The binder covered a patch of a DinB family protein from a Chloroflexota bacterium, made up of an exposed β-strand, the loops around it and the faces of neighboring helices. The patch offered backbone groups for strand pairing, aromatic side chains and a scattering of charges.

Target sequence: MITDLEEFIKYFHGQRRRTQWVVDAVPQEKADWRPWPGEPSPAEIICRLAAGHLMYATVVAHDYWFVEDYEEATATWEHALNYFHAKTEEALDLLRPLPNSVLKEKRRKLDGNPPAAAWRFLMAMLDHEISSRSLLSTYLMLLNVRQPRMSSLTIEAVRAALKEDRTASQ

Starting minibinder, 63 residues: MSAPLKGMVRLELTTPDGRRLSIAHSREEIRNQPERAFESIAPIVAKHGVDLAALRAAIERAR

Predicted complex (target, then binder):
């Protein structure tokens, strides 16, 4: 349950920093590359990501669904990056002035399911950010692009640190 | 075939540069309180360059 919008936005920025590291590693000449037909390109992934943030933020702020066609923004990597940053910031600007009481208000779904509390759509924003970053990171692996380490909090990193501490104590 | 929306109506708008905007809004509010629906939607569509007369026409077609 998310109960504080300011703390959500801080957490989201931490997640976006990790996304930005992956985005920064994308070669510009691969902006429209696809692993096969029907899969999104890197440019489409980041534009779709930002458009989704604006869509979910609009549900939280206004209780309706807003979807923008972003196809023209995917024409070049530079246009896609500009769209990615601008639309993400527009989404966050919808959230910043909201009182925390909005988070428990009900929001209508498209599929006829019962309304959900607005904070669940903030969870959807985080899911969308992490899922899209993971897909883009997988593309970079397929392209043999080296990526920076994302975090020291993985189970593998902790296991390595604990093993190292044990041997240093002896 | 699927019934894509329950209790919602789709409004379709086009920006001056040809981009499509899709909005799904409460059917009940569009039908019974169209000025409230207009006031709620107008800021975002105007920010994207859509003529508000087009928004009014879309709401009236959806009523």
């Amino acid at each position: 349950m998310i109960t504080d919008l300011e703390e959500f936005i801080k957490y989201f920025h931490g997640q976006r920093r990790r996304t930005q590291w992956v985005v920064d590693a994308v070669p510009q000449e691969k902006a429209d590359w696809r692993p096969w037909p029907g899969e999104p390109s890197p440019a489409e992934i980041i534009c779709r990501l930002a458009a989704g943030h604006l869509m979910y933020a609009t549900v939280v702020a206004h209780d309706y669904w807003f979807v923008e066609d972003y196809e023209e923004a995917t024409a070049t990597w530079e246009h896609a990056l500009n769209y990615f940053h601008a639309k993400t910031e527009e989404a966050l600007d919808l959230l910043r002035p909201l009182p925390n009481s909005v988070l428990k208000e009900k929001r209508r779904k498209l599929d006829g399911n019962p309304p959900a509390a607005a904070w669940r759509f903030l969870m959807a924003m985080l899911d969308h950010e992490i899922s899209s970053r993971s897909l883009l990171s997988t593309y970079l692996m397929l392209l043999n692009v080296r990526q920076p380490r994302m975090s020291s909090l993985t189970i593998e990193a902790v296991r390595a640190a604990l093993k190292e501490d044990r041997t240093a104590s002896q | 075939m699927s019934a894509p929306l329950k209790g919602m109506v789709r409004l379709e708008l086009t920006t001056p540069d040809g981009r499509r905007l899709s909005i799904a809004h409460s059917r009940e509010e569009i039908r019974n309180q169209p000025e409230r629906a207009f006031e709620s939607i107008a800021p975002i569509v105007a920010k994207h360059g859509v003529d508000l007369a087009a928004l009014r026409a879309a709401i009236e077609r959806a009523r």

The structures and binding outcomes described here were predicted by computer, not measured. At the start, the binder's second strand paired with the target strand containing Trp65 and Val67, its second helix lay over target Tyr64 and Phe66, and its N-terminal region met the target loop from Arg108 to Gly112. Each design made replacements in the parent sequence, the best binder up to that point, and was compared with it. The parent sequence changed only where stated.

## Design 1: Ser40→Tyr

Ser40, in the binder's second helix, made a backbone hydrogen bond to target Tyr64. Replacing it with tyrosine had a strongly negative predicted effect. No reliable bound arrangement emerged, perhaps because a large ring could not fit where the helix approached the target so closely.

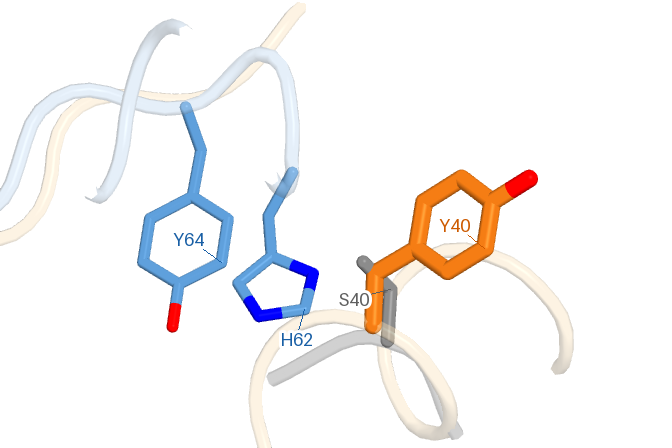
Ser40→Tyr beside target His62 and Tyr64, with the old side chain gray, the new one orange and target residues blue. The close-ups each come from a single predicted structure, whose polar contacts are dashed; some don't hold up in repeat predictions, and the text doesn't count them.

## Design 2: Ala24→Glu

Ala24, in the second strand, paired backbone to backbone with target Trp65. The glutamate design was far inferior by the score and could not be placed on the target with confidence. That left no contacts from which to read a cause.

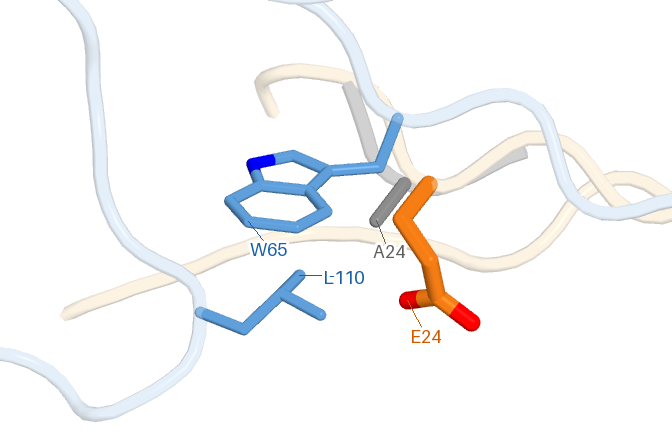
Ala24→Glu with target Trp65 and Leu110.

## Design 3: Pro4→Val

Pro4, in the N-terminal loop, had no consistent contact with the target. Valine left the score essentially unchanged. It only grazed target Leu110 and Asp111, probably burying too little surface to matter.

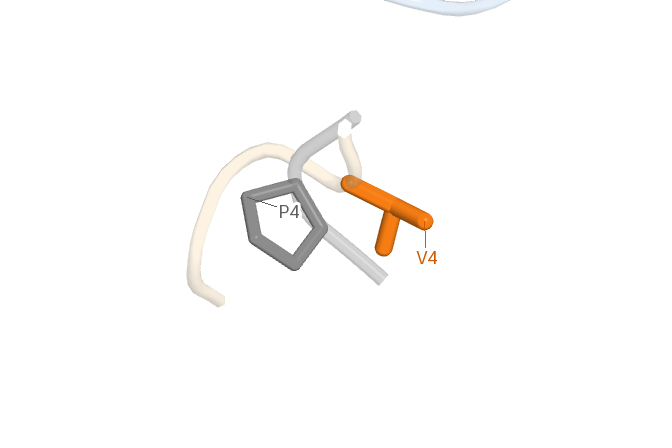
Pro4→Val, with no target residue near enough to be drawn.

## Design 4: Ser40→Met

Ser40, whose backbone bonded to target Tyr64, was next replaced by methionine. The predicted effect was negative. The bond survived, and binder Glu29 even gained a salt bridge to target Arg108, so the contacts did not explain the decline. Together with the tyrosine result, it suggested limited room at this position.

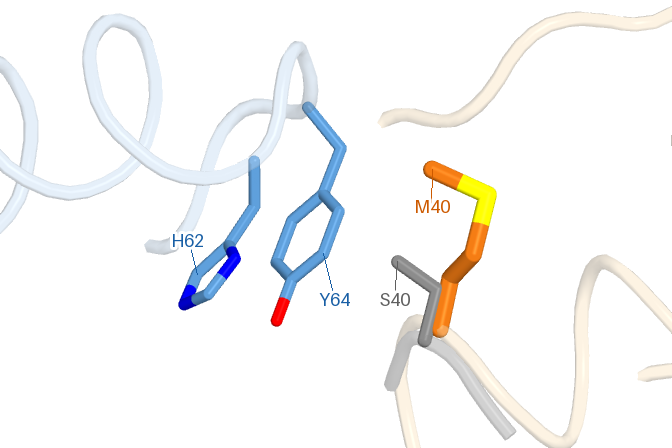
Ser40→Met with target His62 and Tyr64.

## Design 5: Leu5→Gln

Leu5, in the N-terminal loop, rested against target Leu110. With polar glutamine there, the design was comparable by the score. Gln5 touched target Leu110 and Asp111, while binder Lys6 lost contact with target Gly112. This site apparently did not require a hydrophobic side chain.

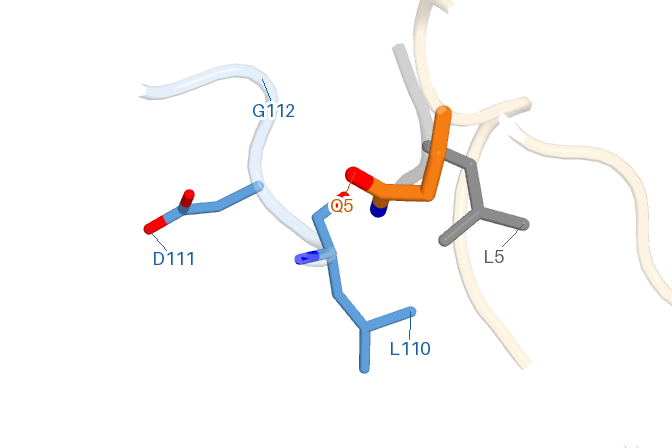
Leu5→Gln with target Leu110, Asp111 and Gly112.

## Design 6: Pro4→Leu and Lys47→Glu

Pro4 had no steady partner, whereas Lys47, in the second helix, lay against target Glu90. Together, the replacements were inferior by the score. Leu4 gained packing against target Leu110 and a backbone hydrogen bond with target Asp111. Binder Arg20 formed a salt bridge with target Asp69, and binder Lys6 left target Gly112. Glu47, however, put a negative charge beside target Glu90. Repulsion may have outweighed the gains, although neither replacement was tested alone.

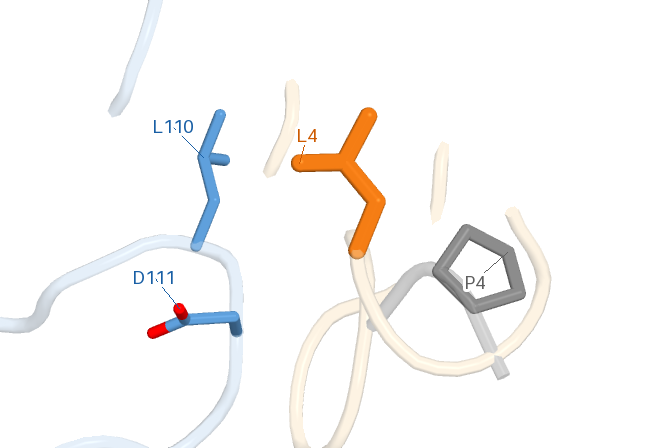
Pro4→Leu with target Leu110 and Asp111.

## Design 7: Ile44→Met

Ile44, in the second helix, packed against target Tyr64 and Phe66. Methionine had a positive predicted effect, and this design became the parent sequence. Met44 gave up target Tyr64 but kept Phe66 and reached Leu54 and Leu94. Its longer, unbranched side chain probably fitted further into this hydrophobic recess than isoleucine could.

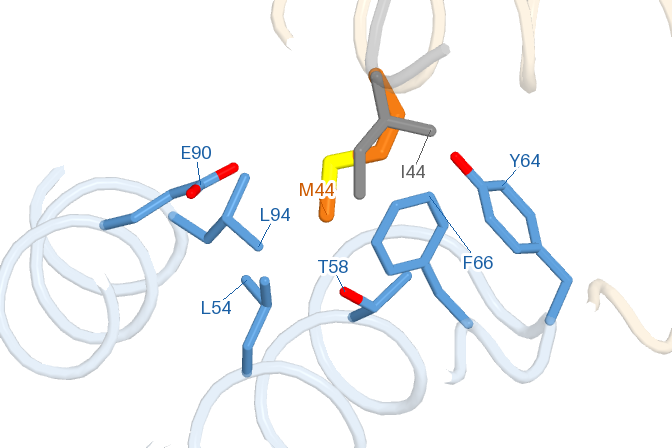
Ile44→Met among target Leu54, Tyr64, Phe66 and Leu94.

## Design 8: Ile23→Arg

Ile23 projected from the second strand onto target Tyr64 and Phe66. By the score, arginine was far inferior, and no dependable complex was predicted. A long, charged side chain was probably hard to bury against these rings, where it would lose its favorable interactions with water.

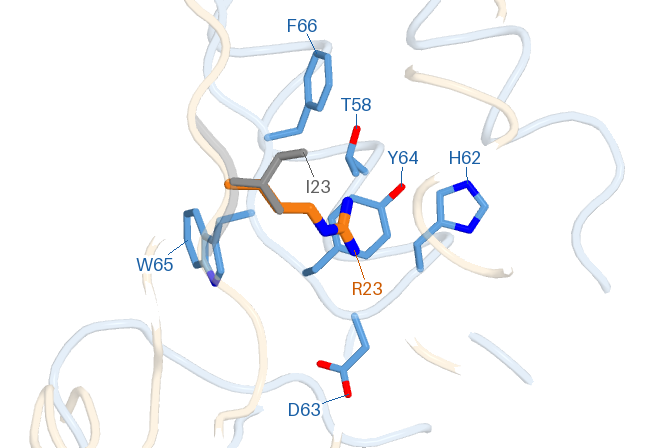
Ile23→Arg laid onto the parent sequence's pose, near target Tyr64, Trp65 and Phe66.

## Design 9: Arg20→His and Val45→Met

Arg20, in the second strand, paired through its backbone with target Asp69, and Val45, in the second helix, just brushed target Phe66. The pair of replacements had a negative predicted effect. His20 kept the pairing and Met45 packed against target Phe66, but binder Ser40 lost its bond to target Tyr64. Added bulk may have shifted the helix, though the histidine could also have contributed.

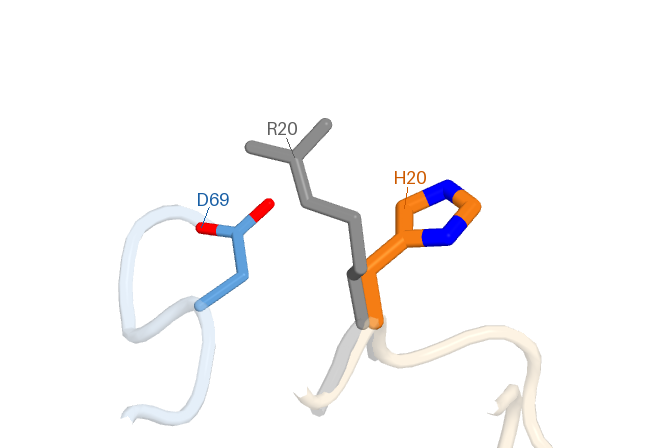
Arg20→His with target Asp69.

## Design 10: Arg20→Asn and Met44→Gly

Arg20 paired with target Asp69, while Met44 met target Leu54, Phe66 and Leu94. This design was far inferior by the score, and its placement on the target was uncertain. Glycine removes the side chain and tends to destabilize helices, which made it the likelier cause, but the asparagine could not be ruled out.

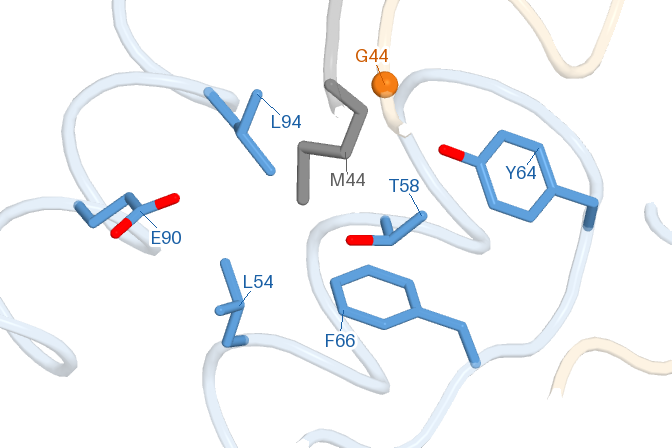
Met44→Gly among target Leu54, Phe66 and Leu94.

## Design 11: Lys47→Asn

In the parent sequence, Lys47 packed against target Glu90 and formed a salt bridge with it. The predicted effect of asparagine was neutral. Asn47 hydrogen-bonded to the same glutamate, so an uncharged polar partner seemed to serve about as well as a positive one.

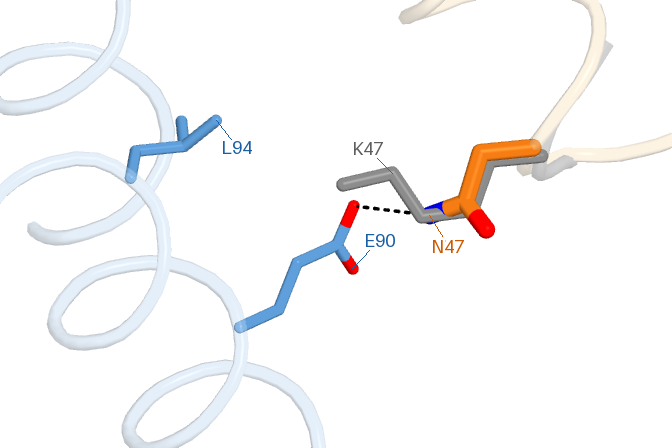
Lys47→Asn with target Glu90 and Leu94.

## Design 12: Ser22→Thr and His48→Arg

Ser22, in the second strand, paired with the backbone of target Val67. His48, in the second helix, lay on target Phe66 and hydrogen-bonded to target Lys87 and Glu90. The double replacement was superior by the score and became the parent sequence.

Thr22 preserved the pairing. Arg48 stayed on target Phe66 and formed salt bridges with target Glu68 and Glu90, although it also lay near the positive Lys87. The salt bridges offered one explanation and threonine's preference for β-strands another, and the design did not separate them.

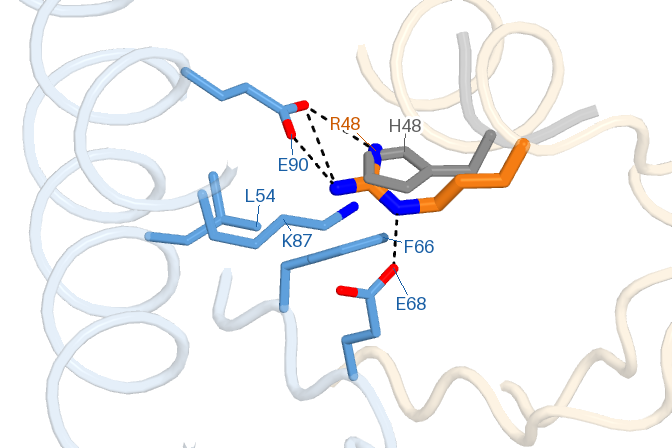
His48→Arg with target Phe66, Glu68, Lys87 and Glu90.

## Design 13: Asp17→Lys

Asp17, in the loop before the second strand, sat near the like charge of target Glu72. Reversing its charge had no appreciable predicted effect. Lys17 scarcely reached target Glu72, while binder Arg19 formed a salt bridge with it and packed against target Glu68 and Asp69. Water may have screened the charges at this edge of the interface.

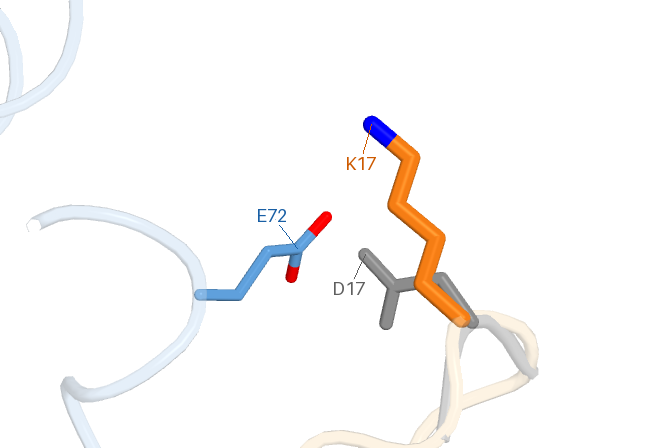
Asp17→Lys with target Glu72.

## Design 14: Met8→Arg and Ile23→Phe

Met8, in the first strand, packed against target Arg108, and Ile23 against target Tyr64 and Phe66. The combination proved inferior by the score. Phe23 still met both rings, but Arg8 lost the packing and only skimmed target Lys109. A positive charge may have been unwelcome beside these basic residues, or phenylalanine may have been too bulky.

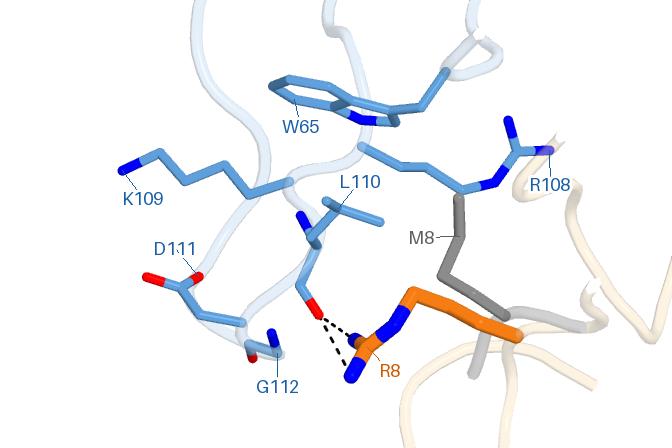
Met8→Arg beside target Trp65 and the loop from Arg108 to Gly112.

## Design 15: Arg19→Lys and Val45→Glu

Arg19, in the second strand, formed a salt bridge with target Glu68 and lay near target Lys87, while Val45 lightly touched target Phe66. The predicted effect of replacing both was strongly negative.

Lys19 lost the salt bridge, and Glu45 pressed against target Tyr64 and Phe66, hydrogen-bonding to the tyrosine. Binder Arg48 gained a hydrogen bond to target Thr58, but binder Leu21, Ile23 and Ser40 lost contacts with target Glu68, Phe66 and Tyr64, respectively. An acid wedged among the rings may have disturbed the packing, with the missing salt bridge possibly adding to the cost.

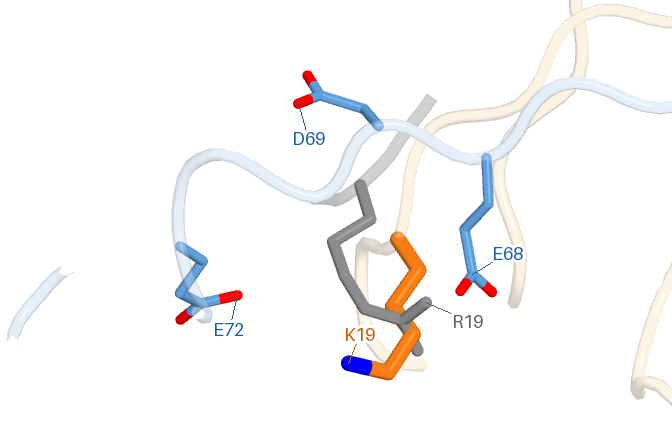
Arg19→Lys with target Glu68, Asp69 and Glu72.

## Design 16: Lys6→Asn

Lys6, in the N-terminal loop, lay against target Gly112. The asparagine design was about level by the score. Asn6 kept that contact, while binder Leu5 slipped off target Leu110, again suggesting that this loop contributed little.

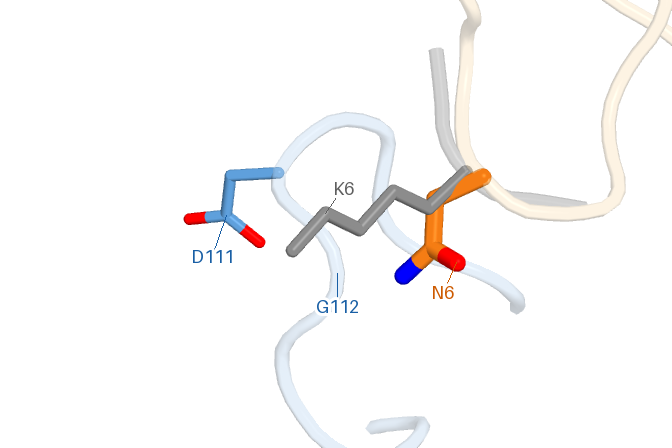
Lys6→Asn with target Asp111 and Gly112.

## Design 17: Ala24→Glu

Ala24, still paired with target Trp65, was again replaced by glutamate, now in a parent sequence carrying Thr22, Met44 and Arg48. This time the predicted effect was neutral. Glu24 kept the backbone pairing and packed against target Trp65 and Leu110, while binder Lys6 left target Gly112. The revised interface may have absorbed a change that the starting one could not, or the earlier result may have reflected uncertainty in the prediction.

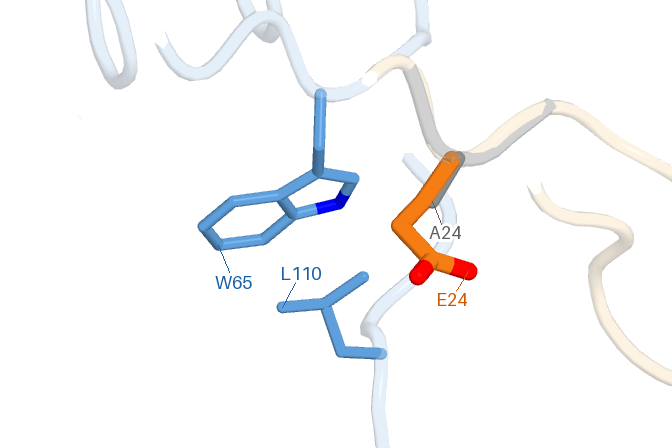
Ala24→Glu with target Trp65 and Leu110.

## Design 18: Met44→Tyr

Met44 now packed against target Phe66 and Leu94. Tyrosine was far inferior by the score. It kept both contacts and added packing and a hydrogen bond with target Thr58, while binder Leu5 lost target Leu110. The contacts alone did not account for so large a fall, but a rigid ring may have strained a recess suited to flexible methionine.

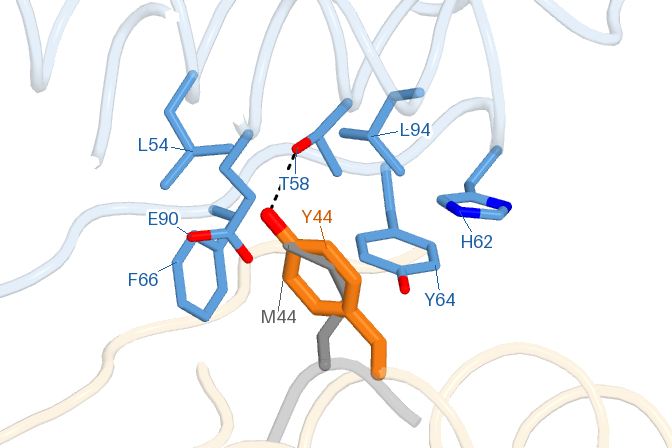
Met44→Tyr among target Leu54, Thr58, Phe66 and Leu94.

## Design 19: Leu21→Gln and Glu29→Phe

Leu21, in the second strand, covered target Phe66 and Glu68, and Glu29, in the first helix, made a glancing contact with target Arg108. The predicted effect was negative. Gln21 retained only the contact with target Phe66, and Phe29 found no consistent partner. Poorer hydrophobic cover of the ring was a plausible cause, as was an exposed phenylalanine.

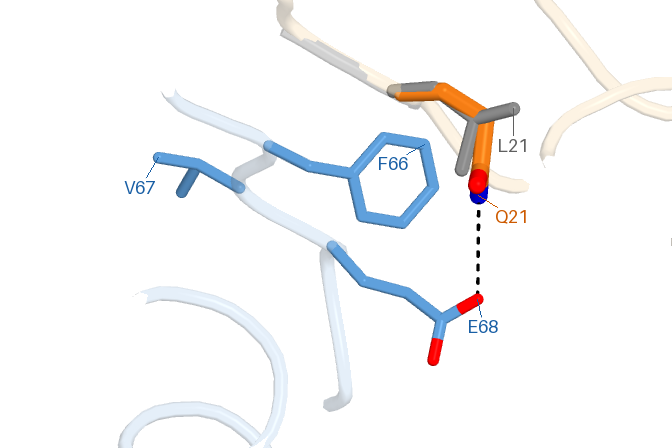
Leu21→Gln with target Phe66, Val67 and Glu68.

## What the predictions favored

Design 12 was the best overall, carrying Ser22→Thr, Ile44→Met and His48→Arg. It was far superior to the starting binder by the score, and its interface was predicted with confidence.

Final sequence: MSAPLKGMVRLELTTPDGRRLTIAHSREEIRNQPERAFESIAPMVAKRGVDLAALRAAIERAR

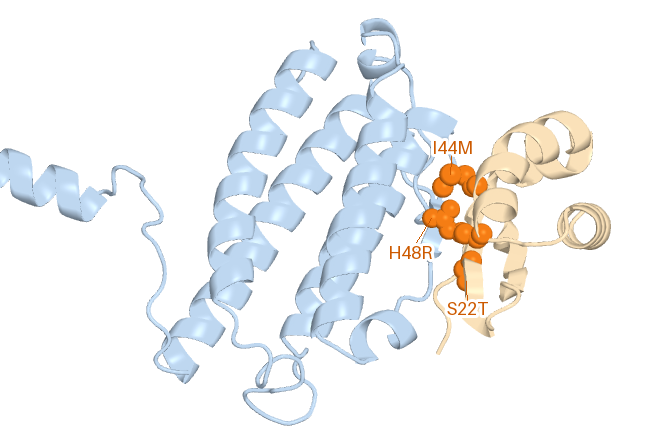
The final complex, with the target pale blue, the binder pale orange and side chains that differ from the start as orange spheres.

The predictions favored a binder that paired with the target strand through positions 20, 22 and 24 and covered target Tyr64 and Phe66 with aliphatic side chains, such as Leu21, Ile23 and Ile41. On the helix, they favored a small residue at 40 and flexible, hydrophobic methionine at 44, reaching target Leu94. Around this core, Arg19 and Arg48, the latter introduced together with Thr22, complemented target Glu68 and Glu90, and either lysine or asparagine served at 47. Single replacements at binder positions 4 to 6 and 17 mattered little.

The predictions argued against bulk at 40, arginine at 23 and tyrosine at 44. Less certainly, because these came only in paired replacements, they also argued against glycine at 44, larger or acidic side chains at 45, and an acid at 47 facing target Glu90.